User: How can a small protein grip a site that combines an exposed strand edge, a greasy patch and a cluster of arginines? The target is the LPS assembly lipoprotein LptE from Aliamphritea.

Target sequence: MTHLSARTFSLHKLFAMTVMALFLSACGFQLKGIVSLDESLKLAVINKTGQGSYSVFRPLERNLEANGVKLVGNVAANYQINLLEERQERRTSTISSSNSVDEYELRTSITFEILDRNNEIVVAPQTLRLNRTYDYDANAQTASDAEESQLRTEMSERLADQIVRIYSAIKPAQ

Starting 73-residue minibinder: QYYEYNFELIMDAALEEAKDGDYDESYEATIYLPKKYEKKLANLIKDLKEKAEKLAEENGIKIKLNFEFEDDQ

Backbone model:
Amino acid sequence: MTHLSARTFSLHKLFAMTVMALFLSACGFQLKGIVSLDESLKLAVINKTGQGSYSVFRPLERNLEANGVKLVGNVAANYQINLLEERQERRTSTISSSNSVDEYELRTSITFEILDRNNEIVVAPQTLRLNRTYDYDANAQTASDAEESQLRTEMSERLADQIVRIYSAIKPAQ
Amino acid sequence: QYYEYNFELIMDAALEEAKDGDYDESYEATIYLPKKYEKKLANLIKDLKEKAEKLAEENGIKIKLNFEFEDDQ
């Protein structure tokens, strides 16, 4: 029964193509942030310079890898993401009438640049700073310390996200 | 041209993140440029600062854009 087999095969083929199209649409929605990462951007190195630790480093590493960037050494990399300085500060924002702290301000800043493999500037040196306040309760110090720790983590992740967005938008020279 | 596209991306990223913040938040970007370009980029810098102020006002967020000019020594 050639006609019956042809109709059944055609229906299965149409269904398979419809399912395939649905998967492609779903993948496209999830890739909207970095839809067309240039091939040269897929090989990068992160360099850390100067004093101190970089809380941005691990979030940056994870976010780049999640977006299809392979982290390699300086010789193999097409781009160098150079972390130049990071500062994390906590400052008193407000004081109660009893001279106890009511609010702290957290500040995290990252200074970075991006060079190509010829050490030419692609992204100029810049400092990104994020400031957030949170309520402090001296009667609940453990809870306030936990909130500070979570905010510091979130701020480092957000700064890393911003660096990844800047990196992904690089337009390679022709 | 290159610095203009870089700044617009930084601002867009900051705006997108700030809209989801649970706390009072402010964002600053300081871009370091060679001193020899100060006069050449003066009009671009003015335009970028105006755009940043407009975007901050339109979205109800605190964004500050700074430019520092450094000697190449």
């Amino acid at each position: 029964m050639t006609h019956l087999s042809a109709r059944t095969f055609s229906l299965h083929k149409l269904f398979a193509m419809t399912v395939m199209a649905l998967f492609l649409s779903a993948c496209g929605f999830q890739l909207k942030g970095i839809v067309s990462l240039d091939e040269s951007l897929k090989l990068a190195v992160i360099n850390k310079t100067g004093q101190g630790s970089y809380s941005v480093f691990r979030p940056l590493e994870r976010n780049l890898e999640a977006n299809g960037v392979k982290l390699v050494g300086n010789v193999a990399a097409n781009y160098q993401i150079n972390l130049l300085e990071e500062r994390q500060e906590r400052r008193t924002s407000t004081i109660s009438s009893s001279n106890s702290v009511d609010e702290y301000e957290l500040r995290t800043s990252i200074t970075f640049e991006i060079l190509d493999r010829n050490n030419e500037i692609v992204v100029a040196p810049q400092t990104l700073r994020l400031n957030r306040t949170y309520d402090y309760d001296a009667n609940a110090q453990t809870a306030s310390d936990a909130e500070e720790s979570q905010l510091r983590t979130e701020m480092s992740e957000r700064l890393a996200d911003q660096i990844v967005r800047i990196y992904s938008a690089i337009k390679p020279a022709q | 041209q290159y610095y203009e596209y870089n700044f617009e991306l930084i601002m867009d990223a900051a705006l997108e993140e700030a809209k989801d913040g649970d706390y009072d938040e402010s964002y600053e970007a300081t871009i370091y440029l060679p001193k020899k370009y100060e006069k050449k980029l003066a009009n671009l810098i003015k335009d970028l600062k105006e755009k940043a102020e407009k975007l901050a006002e339109e979205n109800g967020i605190k964004i500050k854009l700074n430019f520092e000019f450094e000697d190449d020594q």

Model: The strand edge offers backbone hydrogen bonds, the patch suits nonpolar groups, and the arginines invite polar partners. The starting binder pairs its first strand with target residues 125–133 and lays its first helix against the target helix bearing Arg158 and Ile166. All structures and binding changes here come from computer predictions, with nothing measured. Each round is compared with the parent sequence, the best design so far.

User: Imagine the binder with Glu17Ser/Asp24Glu/Ile61Val. How does its affinity compare?

Model: Predicted affinity is higher, so this becomes the parent sequence. Helix residue Glu17 forms salt bridges with the target's Arg158 and Arg165 but sits near its Asp161. Serine hydrogen-bonds to Arg158 and Gln162 instead, perhaps relieving repulsion. Loop position 24 loses its backbone bond to target Thr133, and position 61 makes no steady contact. No single mutation can take the credit.

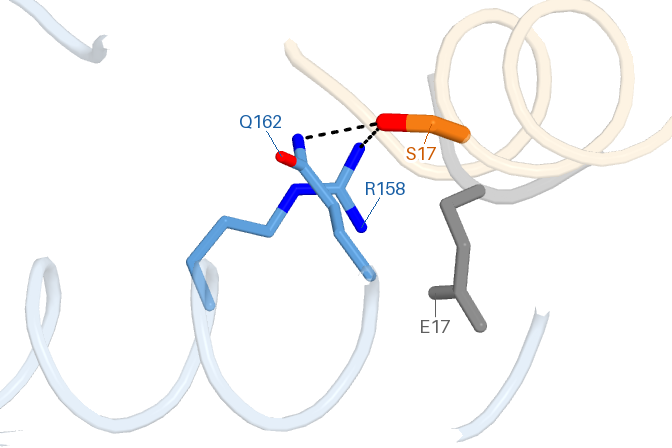
Glu17Ser beside Arg158 and Gln162, with the old side chain gray, the new one orange and target residues blue. Each close-up shows one of several predicted models, with close polar atoms joined by dashes; some don't hold up in repeat predictions, and the text doesn't count them.

User: Does Ala29Met make the association less stable?

Model: Yes, in the prediction. This strand alanine only grazes target residues 126–128, while methionine rests against Leu128. The extra bulk may crowd the paired strands.

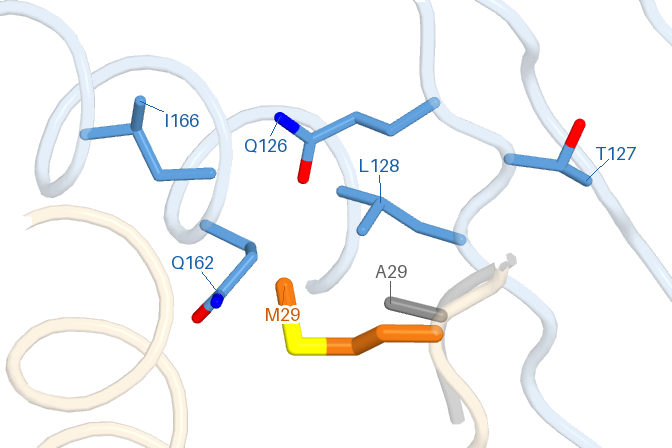
Ala29Met near target Gln126, Thr127 and Leu128.

User: Which way does binding move with Tyr2Trp/Gly21Asp/Glu28Leu?

Model: Sharply downward in the model, with no reliable placement of the binder. In the parent sequence, Tyr2 lies against target Ile121 and Val122, Gly21 skims Arg158, and strand residue Glu28 forms a salt bridge with Arg129. Leucine cannot keep that bridge, though any of the mutations could be responsible.

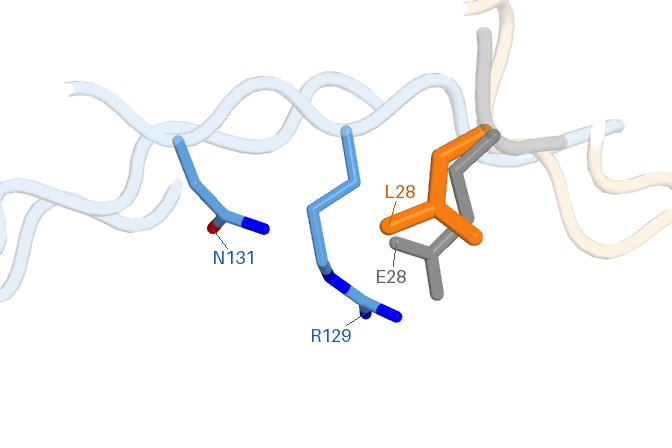
Glu28Leu near target Arg129 and Asn131, overlaid on the earlier pose.

User: How would affinity compare with Asn6Ala/Glu28Lys/Tyr32Phe?

Model: It is predicted to be far lower, again without a trustworthy pose. Alanine cannot reproduce loop residue Asn6's side-chain bonds to the target backbone at Val122 and Ala124. Lysine would bring positive charge toward Arg129, and phenylalanine lacks the hydroxyl of Tyr32, which hydrogen-bonds to Thr127. These possible costs cannot be separated.

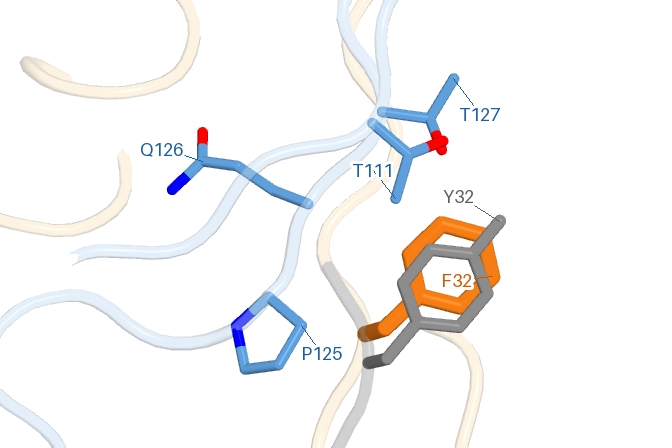
Tyr32Phe near target Pro125, Gln126 and Thr127, overlaid on the earlier pose.

User: Does Ser26Ala destabilize the complex?

Model: No, the modelled association becomes more stable, and the mutation carries forward. This loop serine only brushes target Leu130, and alanine brushes Arg129 and Leu130. Such faint contacts do not explain the gain.

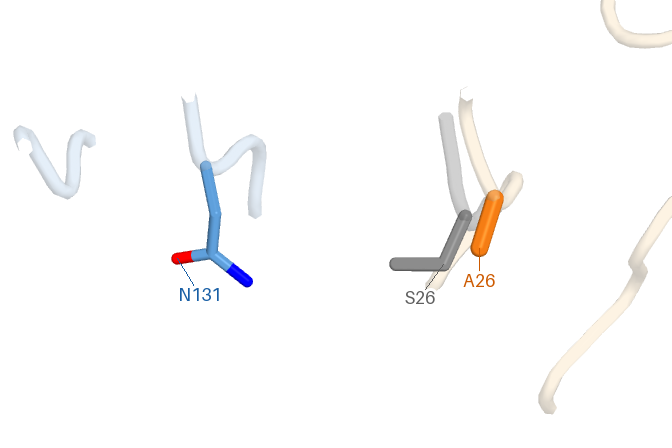
Ser26Ala near target Asn131.

User: Where does Ala13Trp/Asp20Glu/Glu28Gln take binding?

Model: Steeply down in the prediction, which finds no dependable pose. In the binder helix, Ala13 nestles against target Arg165 and Ile166, where tryptophan may not fit, and Asp20 pairs with Arg165. Glutamine also removes the charge facing Arg129. Every Glu28 replacement so far accompanies a large loss, but always alongside other mutations.

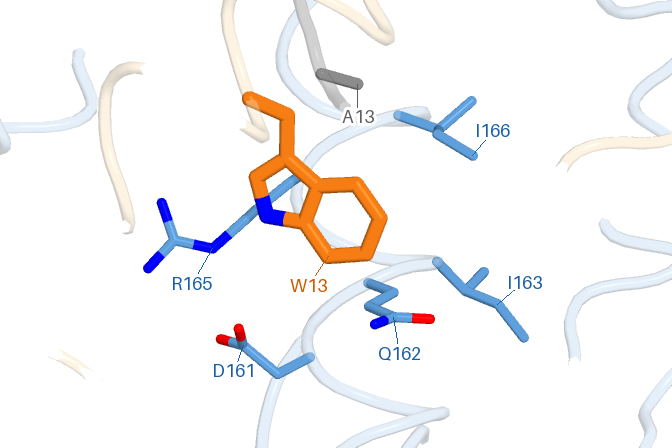
Ala13Trp near target Gln162, Arg165 and Ile166, overlaid on the earlier pose.

User: Picture Tyr5Trp/Asn6Tyr/Ile10Lys. What happens to affinity?

Model: Computed affinity is much lower, and the pose is uncertain. In the parent sequence, Tyr5 and Asn6 hydrogen-bond to target backbone, at Lys171 and at Val122 and Ala124 respectively, while Ile10 lightly touches Gln126. Larger rings and a new charge may suit this mostly nonpolar region poorly.

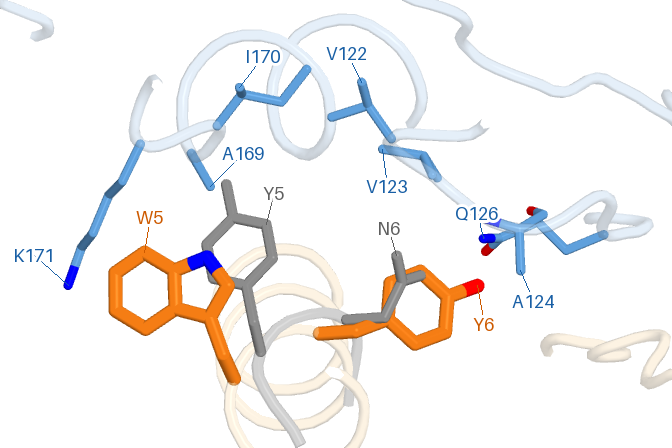
Asn6Tyr and Tyr5Trp near target Val122, Ala124 and Lys171, overlaid on the earlier pose.

User: Is the association less stable with Ala18Thr?

Model: Yes, far less in the model, with no convincing pose. Ala18 makes only glancing contact with target Arg158, which explains little. Threonine branches close to the backbone and may disturb the binder's helix.

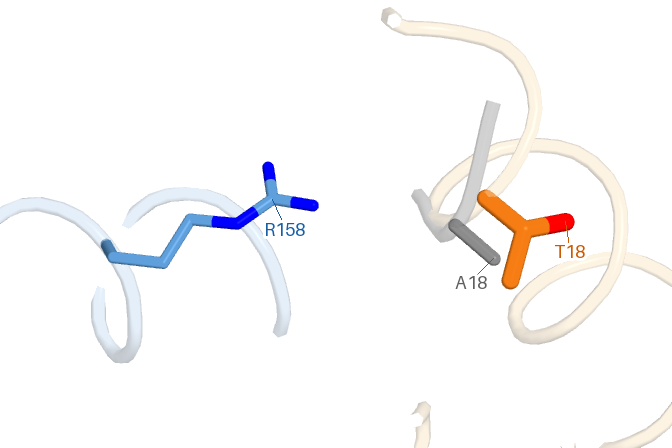
Ala18Thr near target Arg158.

User: Which direction does binding go with Leu9Ala?

Model: Strongly upward in the prediction, giving a new parent sequence. Helix residue Leu9 touches target Val123, Ile166, Ala169 and Ile170, whereas alanine keeps only Ala169. Binder Asn6 trades its bond to Ala124 for one to the Lys171 backbone, which Tyr5 releases. The smaller side chain may let the helix settle better, despite making fewer contacts.

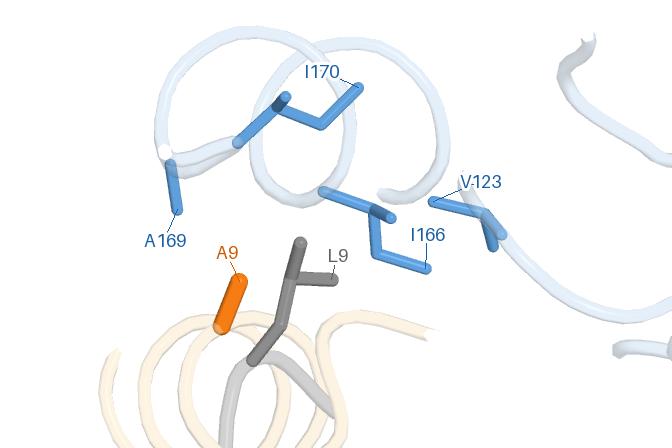
Leu9Ala among target Val123, Ile166, Ala169 and Ile170.

User: Suppose the only difference is Ile10Ala. How does affinity compare?

Model: It is predicted to be far lower. Ile10 now rests on target Val123, while alanine merely grazes Gln126, and Asn6 loses its bond to Lys171. This helix position appears to need nonpolar bulk.

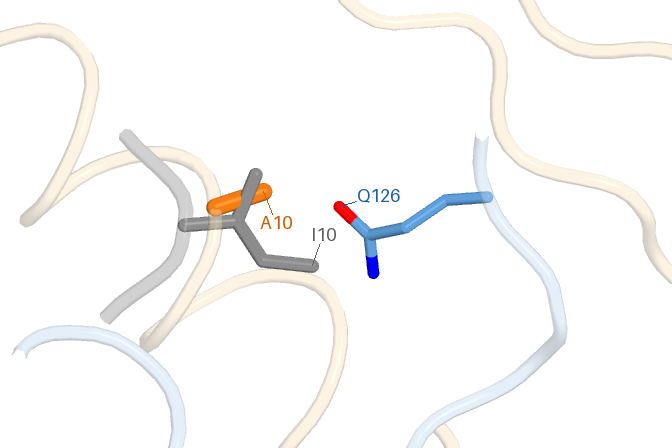
Ile10Ala near target Gln126.

User: Does Tyr5Ile/Asn6Met/Ser17Gln loosen the association?

Model: Yes, the modelled loss is large. Position 5 gains contact with target Lys171, but Met6 lies against Val123 and Ala124 in place of asparagine's bonds to the Val122 and Lys171 backbone. Gln17 keeps a hydrogen bond to Gln162 and loses those to Arg158. The added packing seemingly fails to replace these polar links.

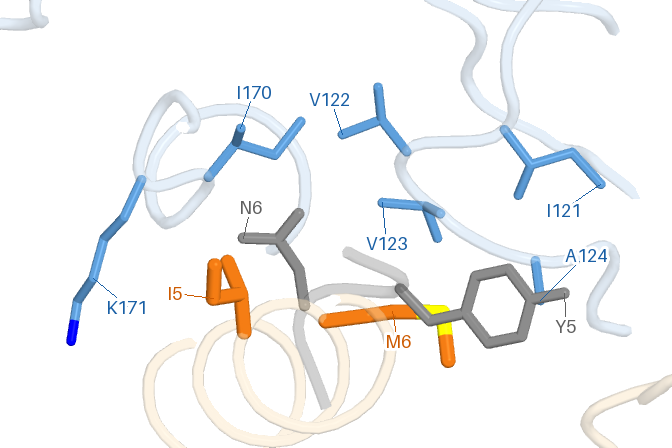
Asn6Met and Tyr5Ile near target Val123, Ala124 and Lys171.

User: How does binding shift with Gln1Asp/Asp20Glu/Glu24Arg?

Model: Downward, by prediction. Position 1 has no steady contact either way. The longer Glu20 switches its salt bridge from target Arg165 to Arg158 and approaches Asp161. Arg24 restores the backbone bond to Thr133 but sits against Arg132. Either pairing of like charges could hurt.

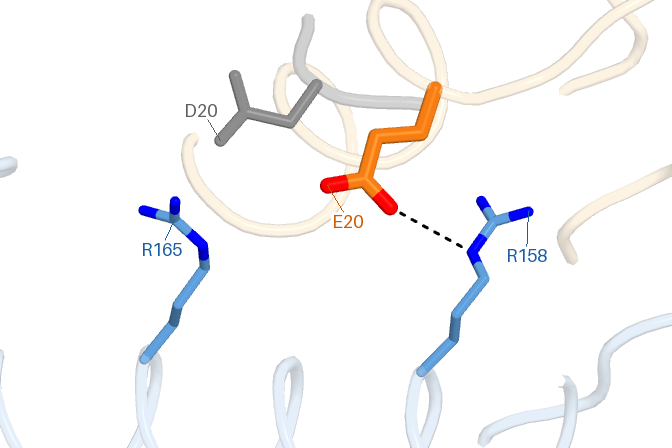
Asp20Glu near target Arg158 and Arg165.

User: And how does affinity compare with Gln1Asp alone?

Model: Predicted affinity is roughly unchanged, so the parent sequence stays. Neither terminal residue holds the target, which points to positions 20 or 24 for the previous round's loss.

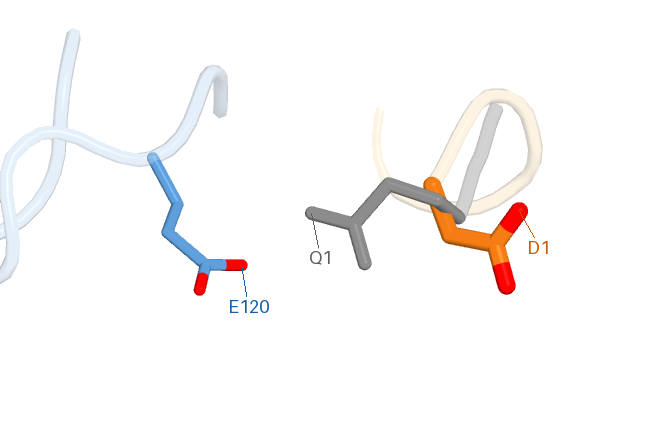
Gln1Asp near target Glu120.

User: Does Ile31Leu make the complex less stable?

Model: Yes, greatly so in the model. Both strand side chains touch target Gln126, but with leucine the binder shifts. Ser17 loses hydrogen bonds to Arg158 and Gln162, and Asn6 loses its bond to Lys171. Isoleucine's branching, which favors strands, may help maintain the alignment.

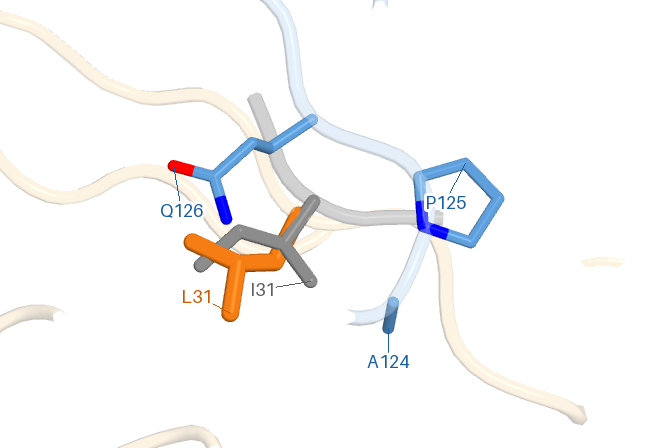
Ile31Leu near target Ala124, Pro125 and Gln126.

User: Which way does Gly21Leu send binding?

Model: Downward in the prediction. Leucine turns a passing contact with target Arg158 into real packing, but Asn6 lets go of Val122 and Ala13 of Arg165. The binder loop may need glycine's flexibility.

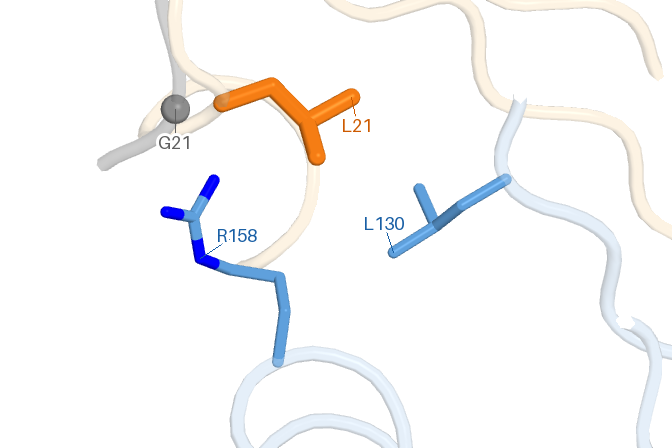
Gly21Leu near target Leu130 and Arg158.

User: Imagine Asn6Tyr by itself. How does affinity compare?

Model: Computed affinity is far lower. Tyrosine touches target Val123 and hydrogen-bonds to Gln126, giving up the backbone bonds to Val122 and Lys171. The binder shifts, and its Glu25 loses Leu130 and Arg132. Asparagine's compact amide appears to anchor this end.

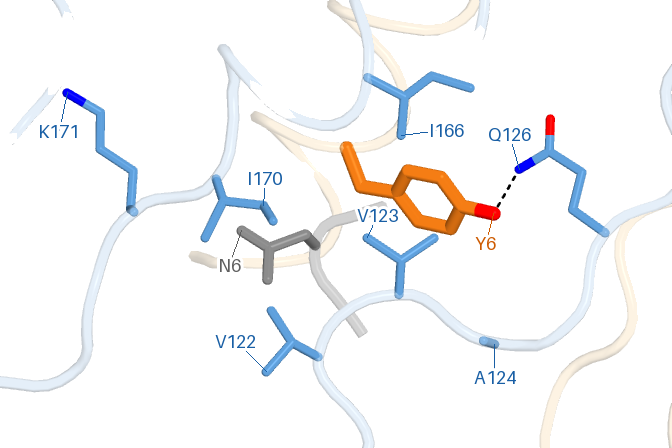
Asn6Tyr near target Val122, Val123, Gln126 and Lys171.

User: Which design is best overall?

Model: The one carrying Leu9Ala/Glu17Ser/Asp24Glu/Ser26Ala/Ile61Val. Its interface is confidently modelled, and it is predicted to bind far better than the start.

Final sequence: QYYEYNFEAIMDAALESAKDGDYEEAYEATIYLPKKYEKKLANLIKDLKEKAEKLAEENGVKIKLNFEFEDDQ

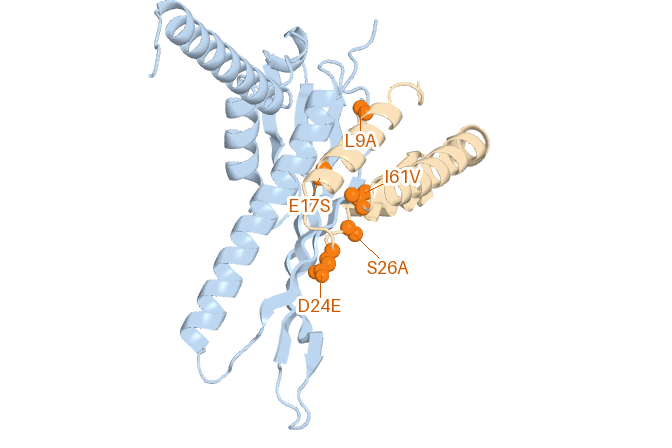
The final complex, with the target pale blue, the binder pale orange and the mutated side chains as orange spheres.

User: What does this target want from a binder?

Model: The predictions favor a binder strand whose Glu28, Thr30 and Tyr32 pair backbones with target Arg129, Thr127 and Pro125, with isoleucine kept at 31. On the helix side, they favor Asn6 bonding to target backbone, small Ala9 against Ala169, and bulkier Ile10 against Val123. Alanine also suits loop position 26.

The favored design places Ala13 against Ile166 and Ser17 between Arg158 and Gln162. Its acids Asp20, Glu25 and Glu28 meet target Arg165, Arg132 and Arg158, and Arg129, respectively. None of these five positions is tested alone, so their individual importance is less certain.

The predictions argue against extra bulk at binder positions 6, 9, 21 and 29, threonine at 18, leucine at 31 and trimming Ile10. More tentatively, they discourage removing the acid at 28 or placing like charges beside target Asp161 and Arg132.